# Design review of a nanobody against a Streptomyces LuxR family regulator

The nanobody covered a largely helical surface of a LuxR family regulatory protein from Streptomyces. Arginines and glutamates dominated this surface, alongside a few nonpolar side chains and short stretches of loop.

Target sequence: MRLVAEGDSLLFPAAVRRLAAGRGNESARRVLERAALTGREREVLRLMAGGLSNAEIAGRLVLGGETVKSHVSSVLAKLGARDRTQAVITAYESGFITPG

Starting nanobody: EVQLVESGGGVVQPGRSLRLSCAASGFPISSTDMHWVRQAPGKGLEWIGYIDTIGFTQYNPSLKSLVTISRDDSTNTLYLQMNSLRAEDTAIYYCAKPDTDDVPPGDIGGLGYWGKGTLVTVSS

Predicted complex (target, then binder):
């Protein structure tokens, strides 16, 4: 049963609705684990979740811009995320990123 | 020189717990992913899990409820805590680190630095 009144849940994005159903953290954790991100890809995901742009990530990790774009694309593909926002949501829901 | 030395193995009764240690030298263990792998008699290598540079852990799903990986950066030591040991946990246990940052979890072939291993025998 949803925790919100019947009708459309415009105040609950799809990710929040999954969490409210009691499956978000466990499901997100499995997505992260199955993605098998390399050490560098995990580092990139952490910086993405910190709000850094690709250029800022490139500077922080001392990498070329094209290399960062490749890592970001790989992270998105491996997580099955349509965009950066979904990848970041997965990182937080899985416990990979601890709010802090 | 990179060196990894496991210890803490021995004979233990089923149902007991055991903590293995891996003393690392030549590098800070917080600078890289650190892995545990085991090999039962007559079997192939089985990845147990890893701890990453900031303490995130991931485990082989078949072992997840039985093991915990931790480390102590001040002593440069990696640990494997094993609980509720069973006869099938009899194995040589190795700590290992990857060659590069591009090794996925569970990819044993990318682990270029290994200890000699410590034998754990679970026997009544």
């Amino acid at each position: 049963m949803r925790l919100v009144a019947e009708g459309d849940s415009l105040l609950f994005p799809a990710a929040v609705r999954r969490l409210a159903a009691g499956r978000g953290n466990e499901s997100a954790r499995r997505v992260l684990e199955r993605a098998a991100l390399t050490g560098r890809e995990r580092e990139v995901l952490r910086l993405m979740a910190g709000g850094l742009s690709n250029a800022e990530i490139a500077g922080r990790l001392v990498l070329g811009g094209e290399t960062v774009k490749s890592h970001v694309s790989s992270v998105l593909a491996k997580l099955g995320a349509r965009d950066r926002t979904q990848a970041v949501i997965t990182a937080y829901e899985s416990g990979f990123i601890t709010p802090g | 020189e990179v060196q990894l030395v496991e210890s803490g193995g021995g004979v233990v009764q089923p149902g007991r717990s055991l903590r293995l240690s891996c003393a690392a030298s030549g590098f800070p263990i917080s600078s890289t992913d650190m892995h545990w792998v085991r090999q039962a008699p007559g079997k192939g290598l089985e990845w147990i899990g890893y701890i990453d540079t900031i303490g995130f852990t991931q485990y082989n799903p078949s072992l997840k409820s039985l093991v915990t990986i931790s480390r102590d950066d001040s002593t440069n030591t990696l640990y494997l805590q094993m609980n509720s040991l069973r006869a099938e946990d009899t194995a040589i246990y190795y700590c290992a680190k990857p060659d590069t940052d591009d090794v996925p979890p569970g990819d044993i072939g990318g682990l270029g630095y290994w200890g000699k291993g410590t034998l754990v025998t679970v026997s009544s």

Residues are numbered sequentially along each chain, not by an antibody scheme. All structures and outcomes described here are predictions from a structural model, plausible but untested by experiment.

In the starting design, binder D33 in CDR1 and Y50, D52 and I54 in CDR2 faced target R42 and R46. Binder F56, T57, Q58 and framework K64 covered the area around target R29, L32, E33 and F96, while CDR3 lay along target A36 to R40.

Step 1. Q58I, in CDR2, decreased predicted affinity. The glutamine had rested against target E33 and hydrogen-bonded to its backbone. An isoleucine side chain cannot make that bond, which may explain why the variant had no reliable placement on the target. The starting design remained the current lead.

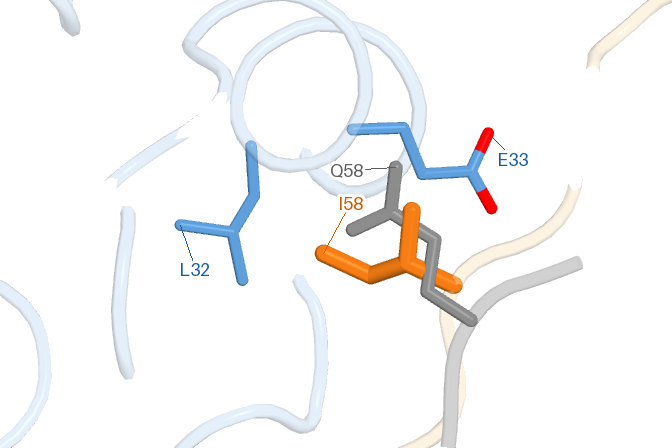
Q58I beside target L32 and E33, with the old side chain in gray, the new one in orange and target residues in blue. Each close-up shows one of several predicted models, with close polar atoms joined by dashes; the text goes by what most predictions agree on, which may be fewer bonds.

Step 2. With I54W in CDR2, the nanobody was predicted to bind more tightly, and this variant became the current lead. Both side chains lay against target R46. A broad indole ring can stack with an arginine, so the gain may have come from a better contact with the same partner.

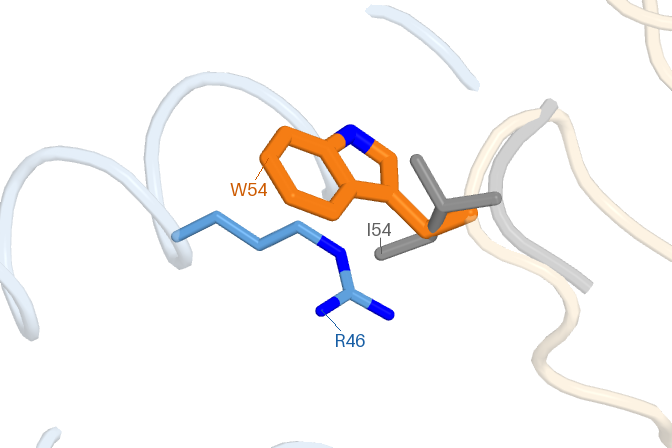
I54W beside target R46.

Step 3. Predicted affinity fell sharply with D52S, also in CDR2, and the mutation was dropped. The aspartate had formed salt bridges with target R42 and R46. With a neutral serine, no dependable binding mode emerged, suggesting that these arginines needed a countercharge here.

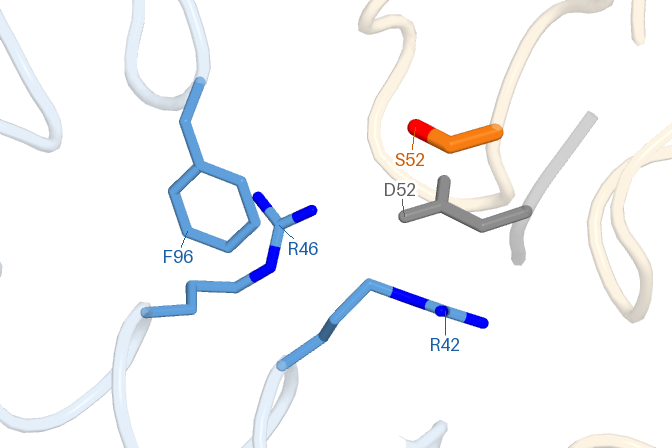
D52S with target R42, R46 and F96.

Step 4. W54D was predicted to destabilize the complex, so the current lead kept W54. The aspartate stayed in contact with target R46 and added a salt bridge to it. In this background, the charge pair apparently did not make up for the lost aromatic surface.

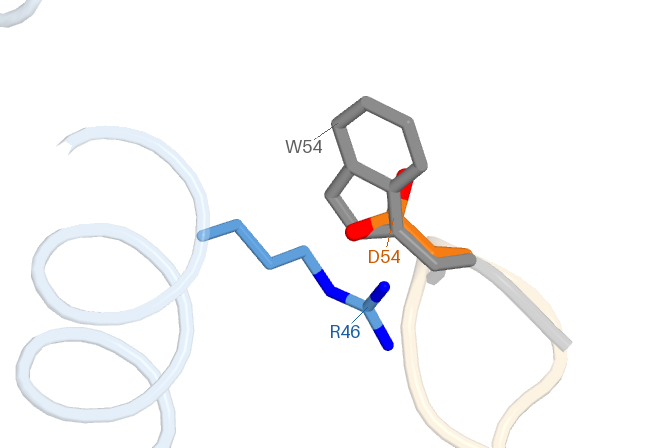
W54D beside target R46.

Step 5. The CDR1 mutation D33S caused a large decrease in predicted affinity and was rejected. Binder D33 had formed a salt bridge with target R42, and the serine variant could not be positioned with confidence. A hydroxyl was probably a poor substitute for the negative charge.

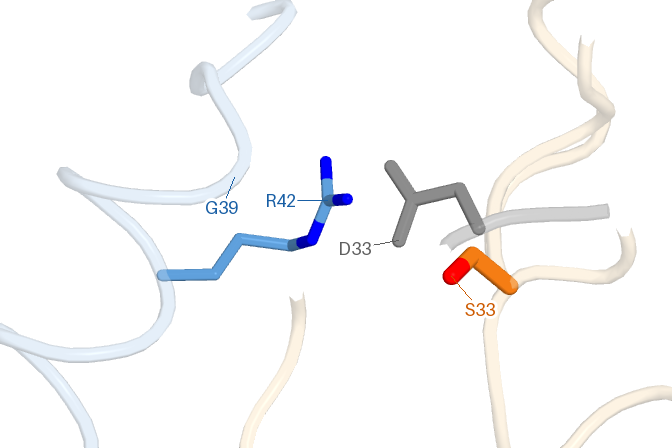
D33S with target G39 and R42.

Step 6. Predicted affinity rose with F56W in CDR2, making I54W/F56W the current lead. The phenylalanine had nestled against target R29, L32 and F96. Tryptophan kept those partners and also reached target G95, so its larger ring probably covered this partly nonpolar patch more fully.

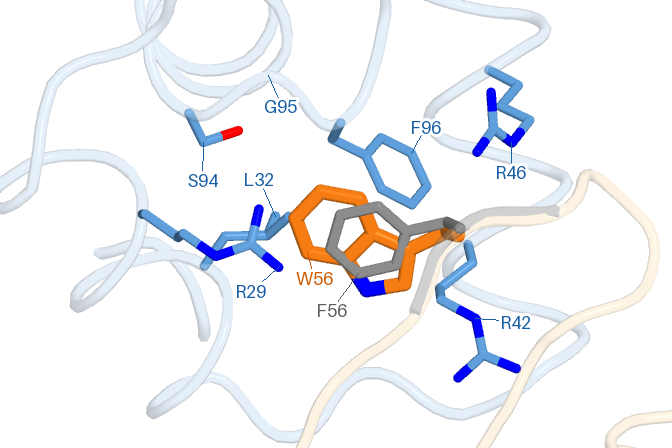
F56W among target R29, L32, R42, R46, S94, G95 and F96.

Step 7. T32S, in CDR1, left predicted affinity about the same and was not carried forward. Neither threonine nor serine made a lasting contact with the target, consistent with the loss of a methyl group mattering little here.

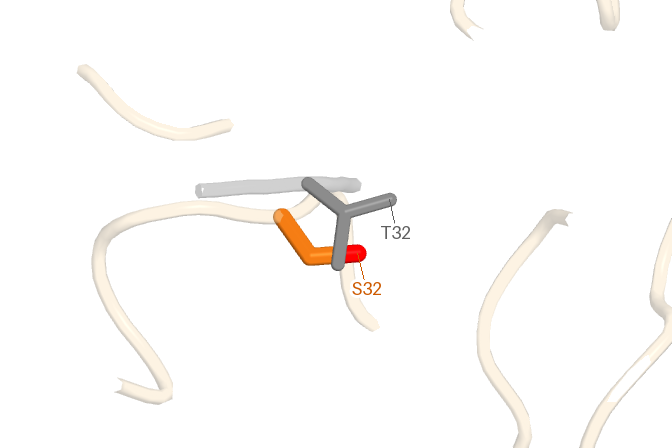
T32S, with no target residue close enough to be drawn.

Step 8. The W56P variant was predicted to bind far more weakly, and W56 stayed. The tryptophan had covered target R29, L32, G95 and F96, whereas the proline variant found no convincing fit. Proline offers much less surface and restricts the backbone, so it may have both vacated the patch and distorted CDR2.

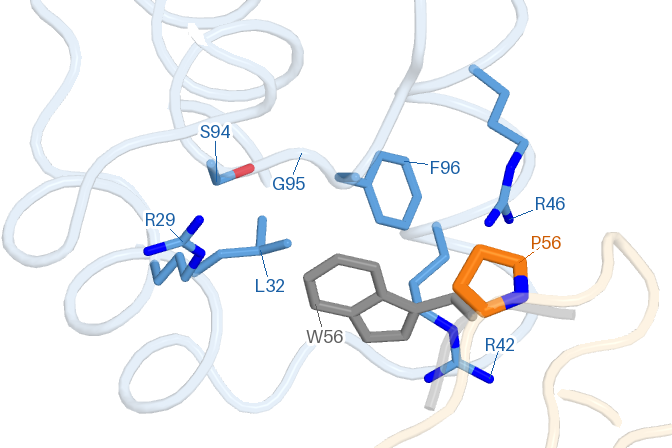
W56P among target R29, L32, R42, R46, S94, G95 and F96.

Step 9. Y50H, in CDR2, lowered predicted affinity and was set aside. The tyrosine had leaned on target R42 and hydrogen-bonded to it, but histidine only grazed that residue. The shorter side chain probably lacked the reach to do either job.

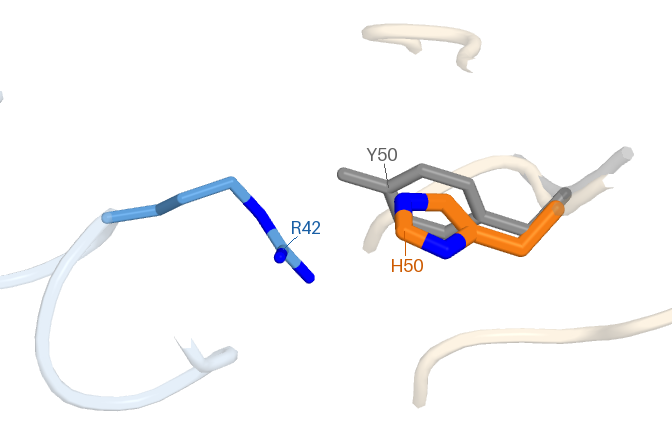
Y50H beside target R42.

Step 10. W54D, now tried in the presence of W56, left predicted affinity essentially unchanged, and the current lead retained W54. As in step 4, the aspartate touched target R46 and formed a salt bridge with it. These contacts did not explain why the same exchange was costly earlier and neutral here.

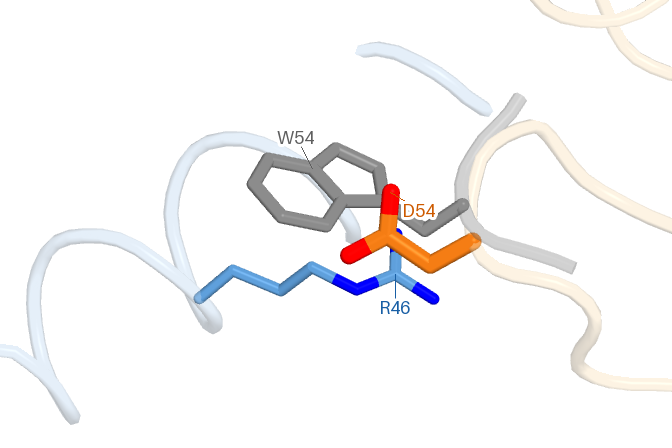
W54D with target R46.

Step 11. Predicted affinity held about level with D102S in CDR3, which was not adopted. The aspartate had only brushed target T38 and R40, and serine kept a faint contact with T38. This acid appeared too peripheral for its charge to contribute much.

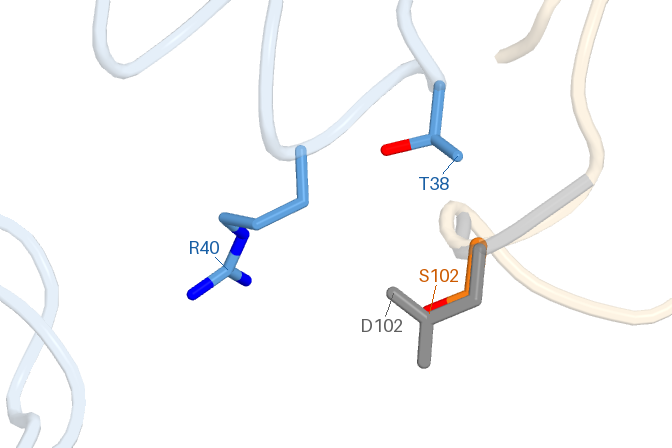
D102S near target T38 and R40.

Step 12. D33Q was predicted to destabilize the complex severely and was discarded. The salt bridge to target R42 was no longer possible, and the variant's placement became uncertain. Glutamine is longer than serine but also neutral, which reinforced the inference that polarity alone was insufficient at binder position 33.

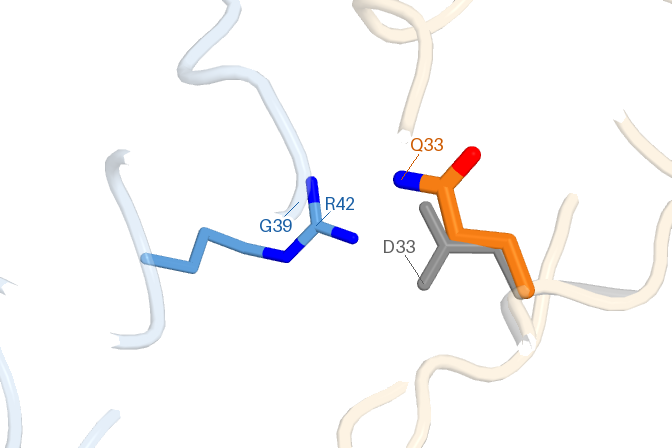
D33Q laid onto the earlier design's pose, with target G39 and R42.

Step 13. L111F, in CDR3, increased predicted affinity, and I54W/F56W/L111F became the current lead. Neither residue touched the target consistently, so the contacts did not explain the gain. An indirect effect on the shape of CDR3 was one possibility.

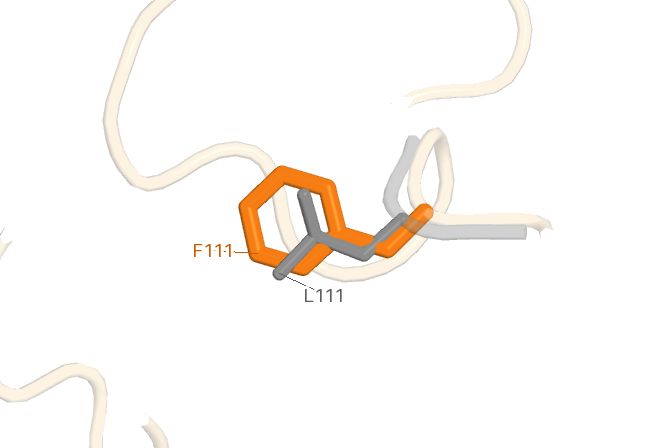
L111F, with no target residue near enough to be shown.

Step 14. With D33G, predicted affinity fell steeply, and the current lead stood. Glycine lost the salt bridge to target R42 and made no persistent contact of its own. Binder W54 picked up contacts with target R42 and F96, but these evidently did not compensate for the missing carboxylate.

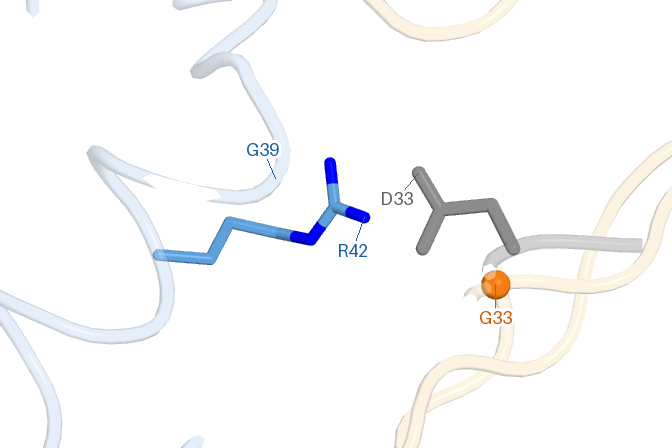
D33G with target G39 and R42.

Step 15. The nanobody carrying Y50K was predicted to bind much more weakly, so Y50 was kept. The ring and hydroxyl that had engaged target R42 were gone, and no trustworthy arrangement of the complex emerged. Lysine would also bring a positive charge close to that arginine, perhaps explaining a greater loss than with histidine.

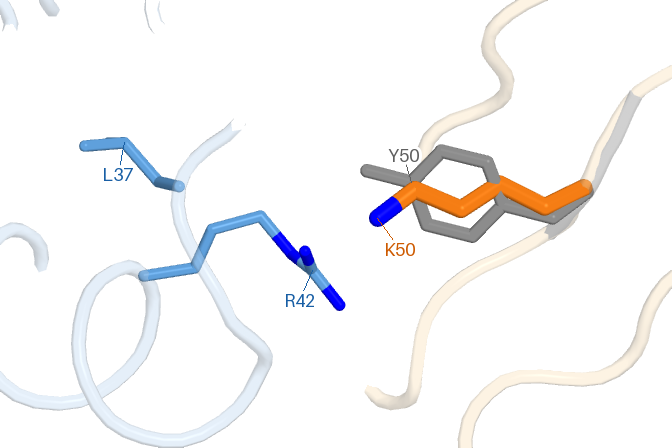
Y50K laid onto the earlier design's pose, with target L37 and R42.

Step 16. The reversion W56F greatly decreased predicted affinity and was rejected. Phenylalanine still met target L32 and F96 but no longer reached R29 or G95. Elsewhere, binder W54 lost contact with target E43, the backbone of binder T57 lost its hydrogen bond to target R29, and binder Q58 lost its bond to the backbone of target E33. The indole may therefore have helped seat the surrounding stretch of CDR2 in this background.

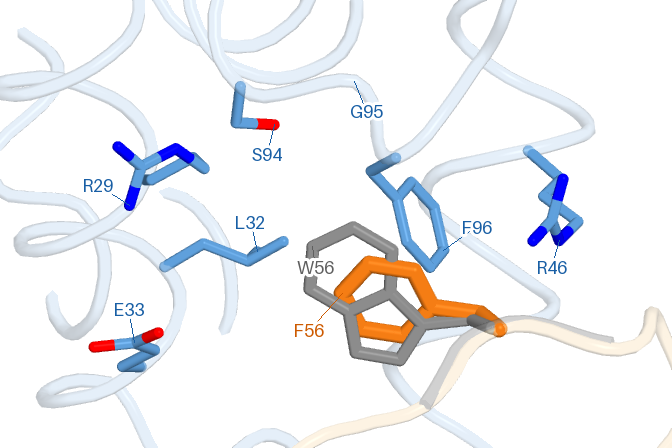
W56F among target R29, L32, E33, R46, S94, G95 and F96.

The best design overall was I54W/F56W/L111F. It was predicted to bind far more tightly than the starting nanobody, with moderate confidence in the modelled interface.

Final nanobody: EVQLVESGGGVVQPGRSLRLSCAASGFPISSTDMHWVRQAPGKGLEWIGYIDTWGWTQYNPSLKSLVTISRDDSTNTLYLQMNSLRAEDTAIYYCAKPDTDDVPPGDIGGFGYWGKGTLVTVSS

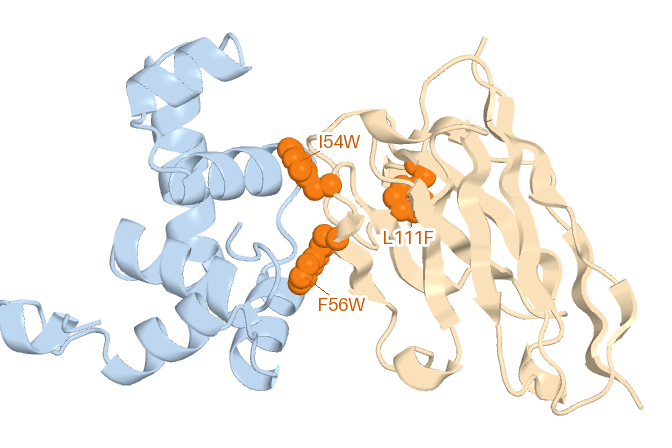
The whole final complex, with the target in pale blue, the binder in pale orange and the side chains of I54W/F56W/L111F as orange spheres.

The predictions favored a binder that surrounded target R42 with aspartates at positions 33 and 52 and a tyrosine at 50. They also favored tryptophan at 56, spanning target R29, L32, G95 and F96, and a hydrogen-bonding glutamine at 58 beside target E33. Against target R46, tryptophan at 54 was the most dependable choice, although aspartate matched it in one background. Phenylalanine at 111 helped without a steady target contact, while binder positions 32 and 102 tolerated serine.

The final interface also included salt bridges from binder K64 to target E33 and from binder D101 to target R40, backbone hydrogen bonds from D101 to target G39 and R40, and binder P104 and P105 against target T38 and A36. These positions were never varied, so their importance remained unknown, as did any cost of K64 lying near target R29 or D101 near target E43, both like-charge pairings. The changes to avoid, by these predictions, were removing the negative charge at binder position 33 or 52, replacing Y50 with histidine or especially lysine, putting isoleucine at 58, and shrinking the aromatic side chain at 56.